The target was the bacterial stage V sporulation protein S: MDLIKVSATSRTSAVAGAIAGIFRERQSVNVQAIGASAVNQAVKALALARNYLAEDGYDVVGIPEFVDVEIDGNIRTAIRITVVQR

The starting design was a nanobody: QVQLQESGGGLVQAGGSLRLSCATSTHLSNLFAVAWFRQAPGKEREFVAVLFISAGITDYANSVKNRFTISRDNAKNTVYLQMNSLKPEDTAVYYCAAVRKGGYYDFDESYYNWGQGTQVTVSS

Everything said here about contacts and binding comes from computed structures, not from experiment. Numbering is sequential along each chain, rather than by an antibody scheme, and all mutations are in the nanobody.

The site joined a target strand, L3 to K5, to a helix whose small A14, G17 and A18 left room for bulky partners. The nanobody's CDR3 paired with the strand, while its F32, F52 and F107 covered the helix. Its D59 and K101 formed salt bridges with target R11 and E25, respectively. This design was the first reference, the running best from which each variant was made.

In F52T/G102Y/Y105N, the original F52 had covered target A14, G17 and A18, and G102 had grazed target D2. Y105 had made backbone hydrogen bonds with target L3 and K5 while resting against target I4 and I22. The variant was a far poorer predicted binder, with no reliable pose. Small polar residues probably could not replace the two rings.

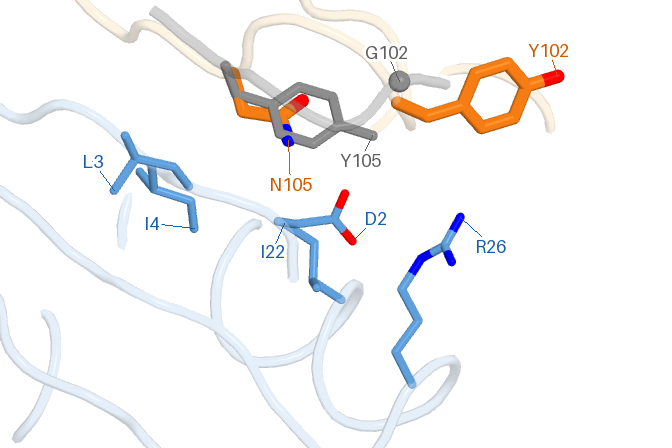
Y105N and G102Y are shown near target D2, L3, I4 and I22, with old side chains gray, new ones orange and target residues blue. Only one of the repeated predictions is pictured each time, with dashes for its possible hydrogen bonds; some don't hold up in repeat predictions, and the text doesn't count them.

F52L/G102I/F107H changed two of the same positions plus F107, which had lain against target I4, A14, V15 and A18. Predicted binding was much poorer, and the nanobody could not be placed with confidence. A smaller leucine and a more polar histidine may have covered this nonpolar surface less well.

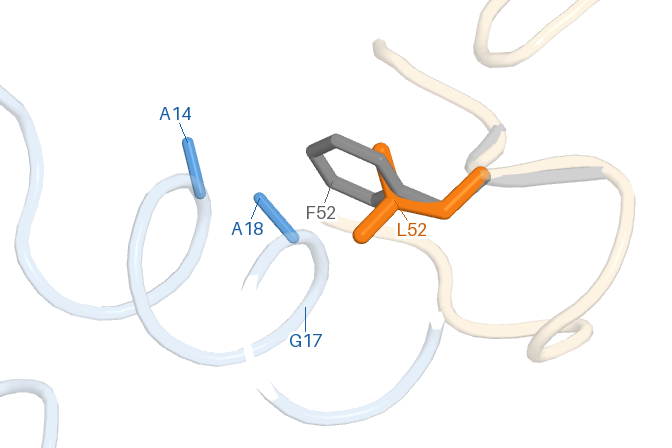
F52L is overlaid on the reference pose beside target A14, G17 and A18.

F52I/Y105T replaced the ring over the target helix and the ring beside the target strand. It made a far poorer predicted binder, with no dependable pose. Both replacements branch near the backbone and plausibly lacked the reach of the aromatics.

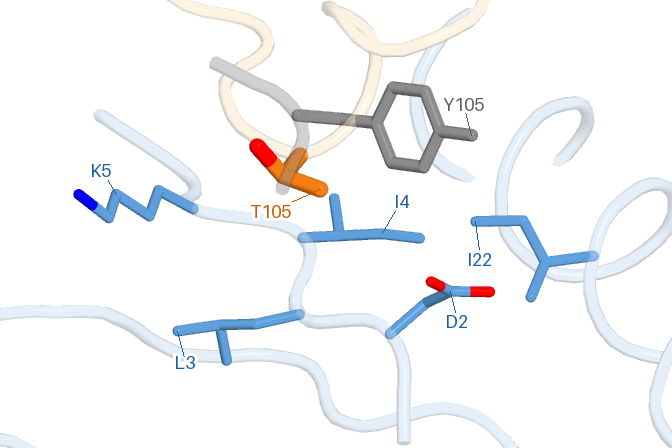
Y105T is shown with target L3, I4, K5 and I22.

A55G/Y104I/Y105F removed the hydroxyl of Y105 and changed A55, whose backbone had bonded to target R24, and Y104, which had leaned on target L3 and K5. The result was a much poorer predicted binder. Without a trustworthy pose, added loop flexibility, lost packing and the missing hydroxyl all remained possible causes.

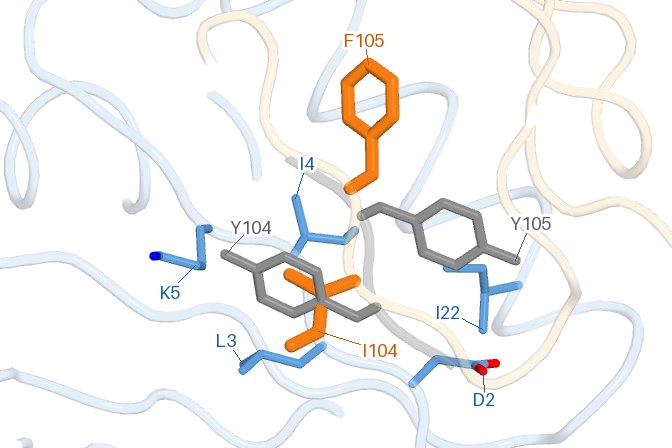
Y105F and Y104I appear alongside target L3, I4, K5 and I22.

F32L/Y111N shortened a CDR1 residue that had pressed against target A18 and I22, and changed a CDR3 residue with no lasting target contact. This was a better predicted binder and became the reference. L32 only brushed those two target residues, N111 made no steady contact, and D106 lost its salt bridge to target K5. The contacts did not explain the gain, and neither mutation was tested alone.

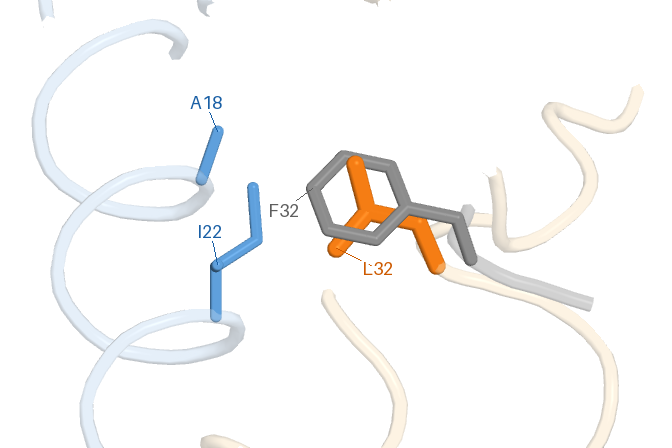
F32L is shown beside target A18 and I22.

A55I/G103D/D106N altered A55 near target R24, G103, whose backbone had paired with target L3, and D106, which had still touched target K5. Predicted binding was far poorer, with no clear pose. Glycine allows close approaches and unusual backbone angles, so aspartate may have disturbed the strand pairing, though the other mutations could have contributed.

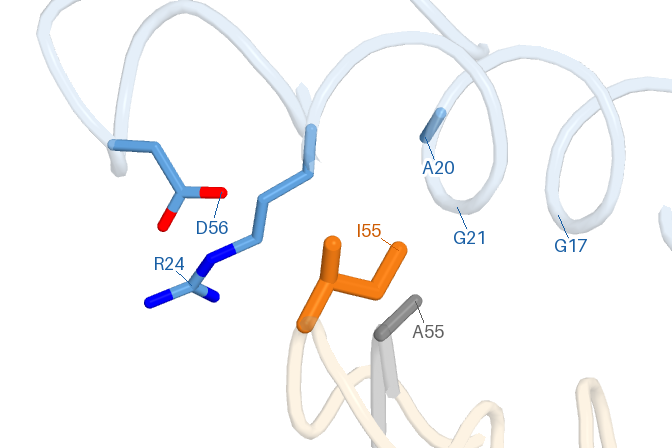
A55I appears near target A20, G21 and R24.

A55L/D59L put leucines at A55, beside target R24, and at D59, which had formed a salt bridge with target R11 and a hydrogen bond with target S13. The variant was a poorer predicted binder. L55 lay against target A20, G21 and R24 without the backbone bond, L59 merely touched target S13, and F107 lost contact with target V15. The added nonpolar contact apparently did not repay the lost polar bonds.

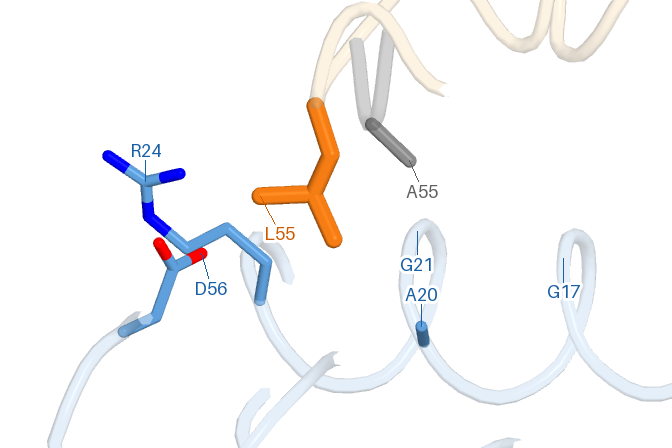
A55L is shown with target A20, G21 and R24.

In S54G/G102P, the serine had rested against target E25 and the glycine had skimmed target D2. A far poorer predicted binder resulted. Yet G54 made a backbone hydrogen bond to target R24, P102 still skimmed target D2, and D106 regained its salt bridge to target K5. These contacts did not account for the drop; altered loop flexibility might.

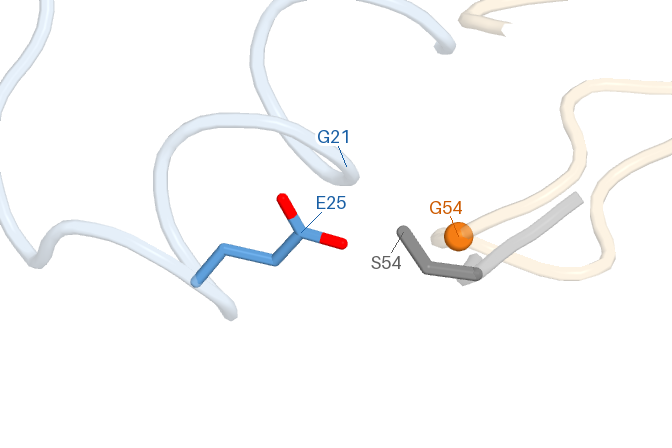
S54G appears beside target G21 and E25.

D106G/F107S trimmed the side chains that had met target K5 and target A14, V15 and A18, respectively. This too was a much poorer predicted binder, and its placement was uncertain. Serine probably left the hydrophobic patch uncovered, while glycine may have loosened CDR3.

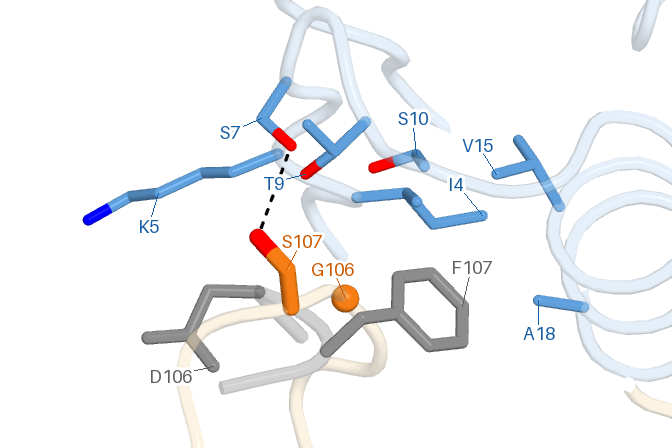
F107S and D106G are shown with target I4, K5, V15 and A18.

L32N/V99I changed L32, in light contact with target A18 and I22, and V99, which had no stable target contact. Predicted binding was far poorer, and no convincing pose emerged. Since both phenylalanine and leucine had served at position 32, a polar amide may have been ill suited there.

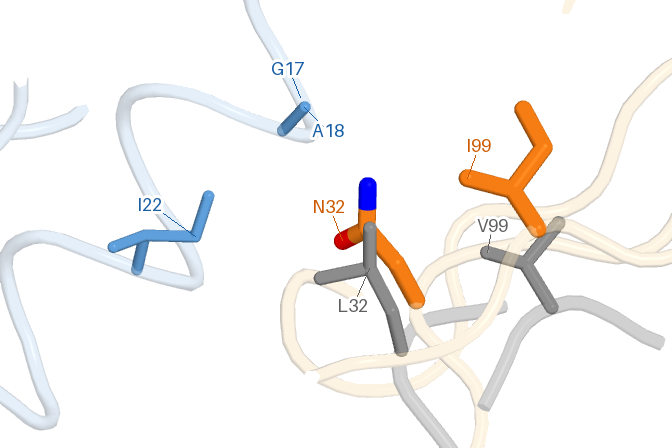
L32N and V99I are drawn with target G17, A18 and I22.

G102F/Y105L/F107L added a ring near target D2 and removed two: Y105 from target I4 and I22, and F107 from target A14, V15 and A18. It proved a far poorer predicted binder. F102 reached target D2, E25 and R26, and the D106 salt bridge returned. L105 kept its backbone bonds but lost target I22, while L107 gained target I4 but lost A18. Strand pairing seemed insufficient without rings reaching across the helix.

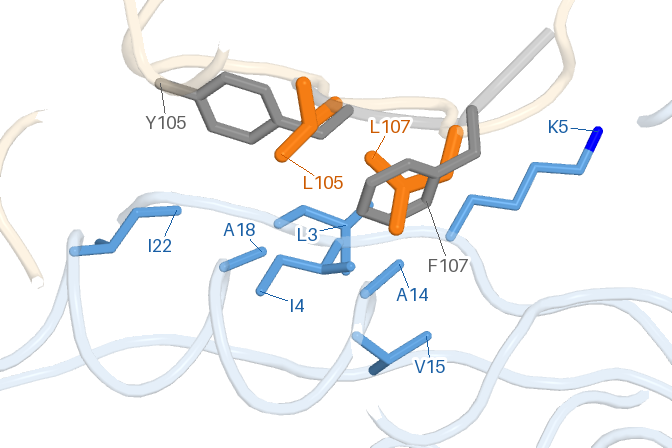
Y105L and F107L appear among target I4, A14, V15, A18 and I22.

S54K/G102N/D106E changed residues that had touched target E25, D2 (lightly) and K5, respectively. The variant was a poorer predicted binder. K54 and E106 kept those neighbors but formed no salt bridges, and N102 had no steady contact, although Y105 gained a hydrogen bond to target D2. Long, flexible side chains may have gained little from opposite charges nearby.

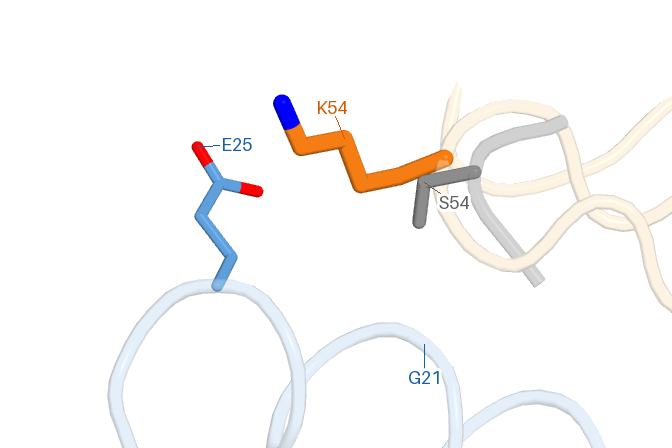
S54K is shown near target G21 and E25.

Y104V/Y105R replaced both tyrosines lining target L3 to K5. Predicted binding was much poorer, leaving no reliable pose. Valine offered less surface, and charged arginine was probably a poor match for target I4 and I22.

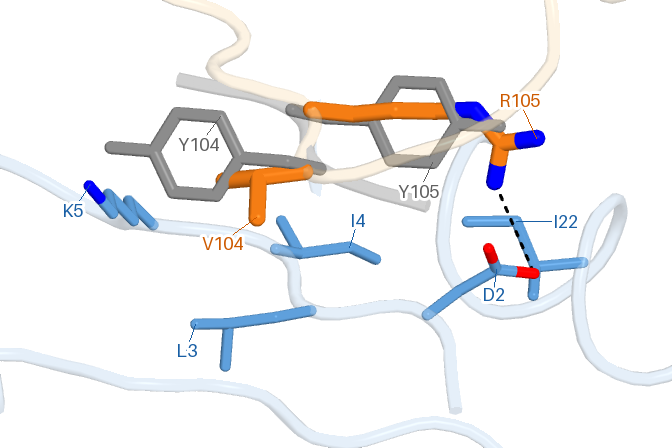
Y105R and Y104V are drawn beside target L3, I4, K5 and I22.

I53W/A55P/V99I changed I53 and V99, neither in steady contact with the target, and A55, with its backbone bond to target R24. A better predicted binder emerged and became the reference, retaining F32L/Y111N. W53 grazed target E25, P55 kept the backbone bond, I99 made no lasting contact, and S54 gained a hydrogen bond to target R24. Proline may have stiffened CDR2 in a useful shape, but no mutation was isolated. The presence of V99I here suggested that L32N had caused the earlier loss.

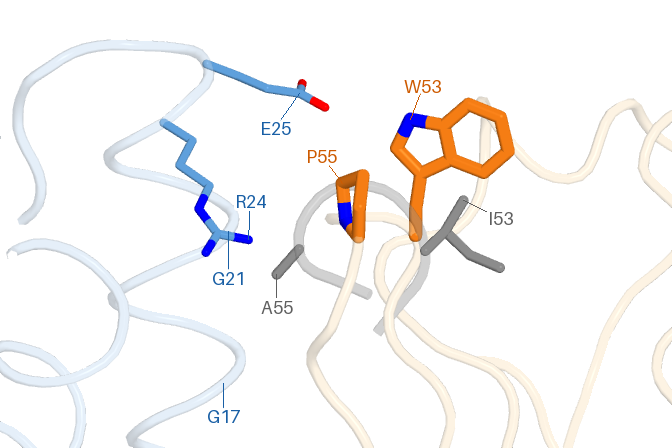
A55P and I53W are shown with target G21, R24 and E25.

I57S/Y105F shortened I57, which had contacted target G17, R24 and Y52, and removed the hydroxyl from Y105 beside target I4 and I22. It was a far poorer predicted binder, with no settled placement. Lost isoleucine packing was a plausible cause, but both variants containing Y105F fared badly, so the hydroxyl may also have mattered.

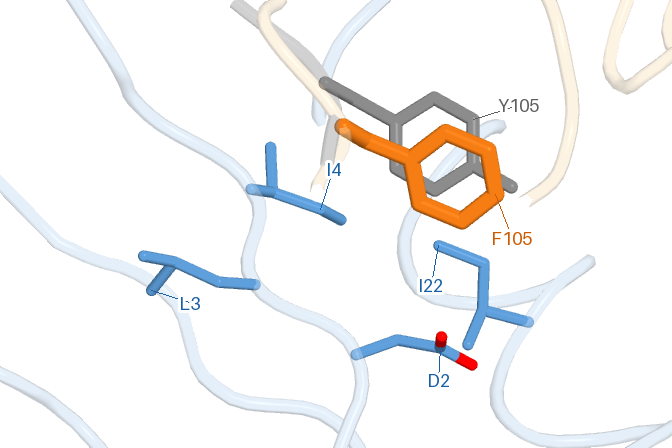
Y105F appears near target D2, L3, I4 and I22.

F52D/P55V replaced the ring over target A14, G17 and A18 and the proline bonded to target R24. Predicted binding was much poorer. The pose shifted: D52 only brushed target G17 and A18, and V55 touched target A20 and R24 without the backbone bond. S54 lost its bond to target R24, and I57 left target G17 and R24. A charge on this nonpolar face probably helped displace CDR2.

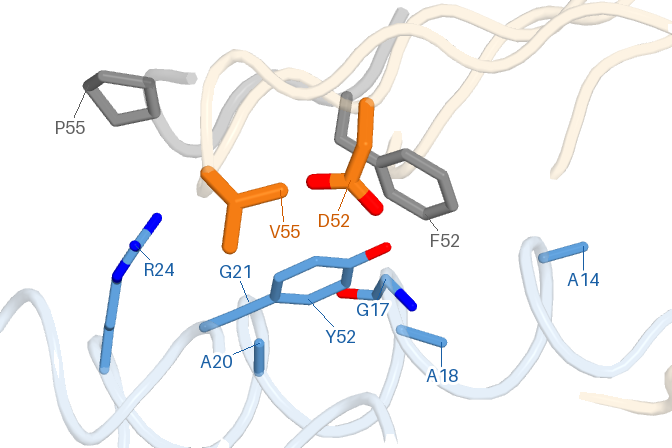
P55V and F52D are shown among target G17, A18, A20 and R24.

L32Q/F52E/S54V changed L32 and F52, which had both rested on target A18, and S54, hydrogen-bonded to target R24. The variant was a far poorer predicted binder and lacked a credible pose. Polar groups likely resisted burial against the helix, and valine had no hydroxyl to offer target R24.

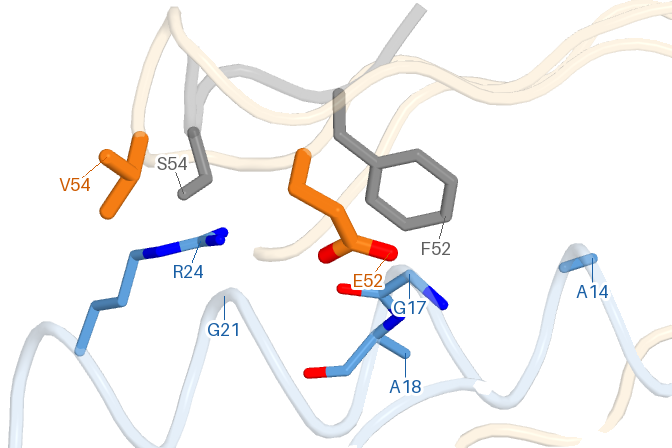
F52E and S54V appear with target A14, G17, A18 and R24.

The best design overall carried F32L/I53W/A55P/V99I/Y111N and was a far better predicted binder than the start, with a confidently modelled interface: QVQLQESGGGLVQAGGSLRLSCATSTHLSNLLAVAWFRQAPGKEREFVAVLFWSPGITDYANSVKNRFTISRDNAKNTVYLQMNSLKPEDTAVYYCAAIRKGGYYDFDESNYNWGQGTQVTVSS

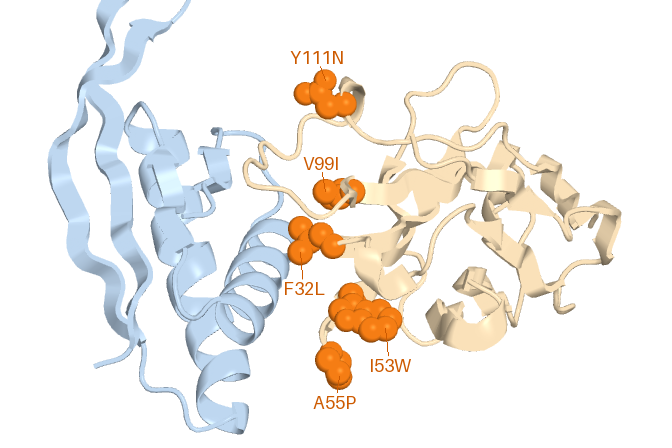
The whole final complex is shown with the target pale blue, the nanobody pale orange and the side chains that differ from the start as orange spheres.

The predictions favored a nanobody that paired with the target strand through the backbones of G103 and Y105 and covered the neighboring nonpolar surface with aromatic rings. F52 and F107 lay over the target helix, Y105 spanned target I4 and I22, and Y104 lined target L3 and K5. Every variant that changed one of these fared far worse, although each carried other mutations too.

Around that core, the predictions favored hydrophobic L32 and I57, S54 and P55 hydrogen-bonded to target R24, and D59 bonded to target S13. F47 against target R11 and K101 paired with target E25 were never varied. The changes to avoid appeared to be shrinking the core rings, placing polar or charged groups over target A14, G17 and A18, and trading peripheral hydrogen bonds for nonpolar bulk. A salt bridge to target K5 was neither needed for better predicted binding nor enough to secure it.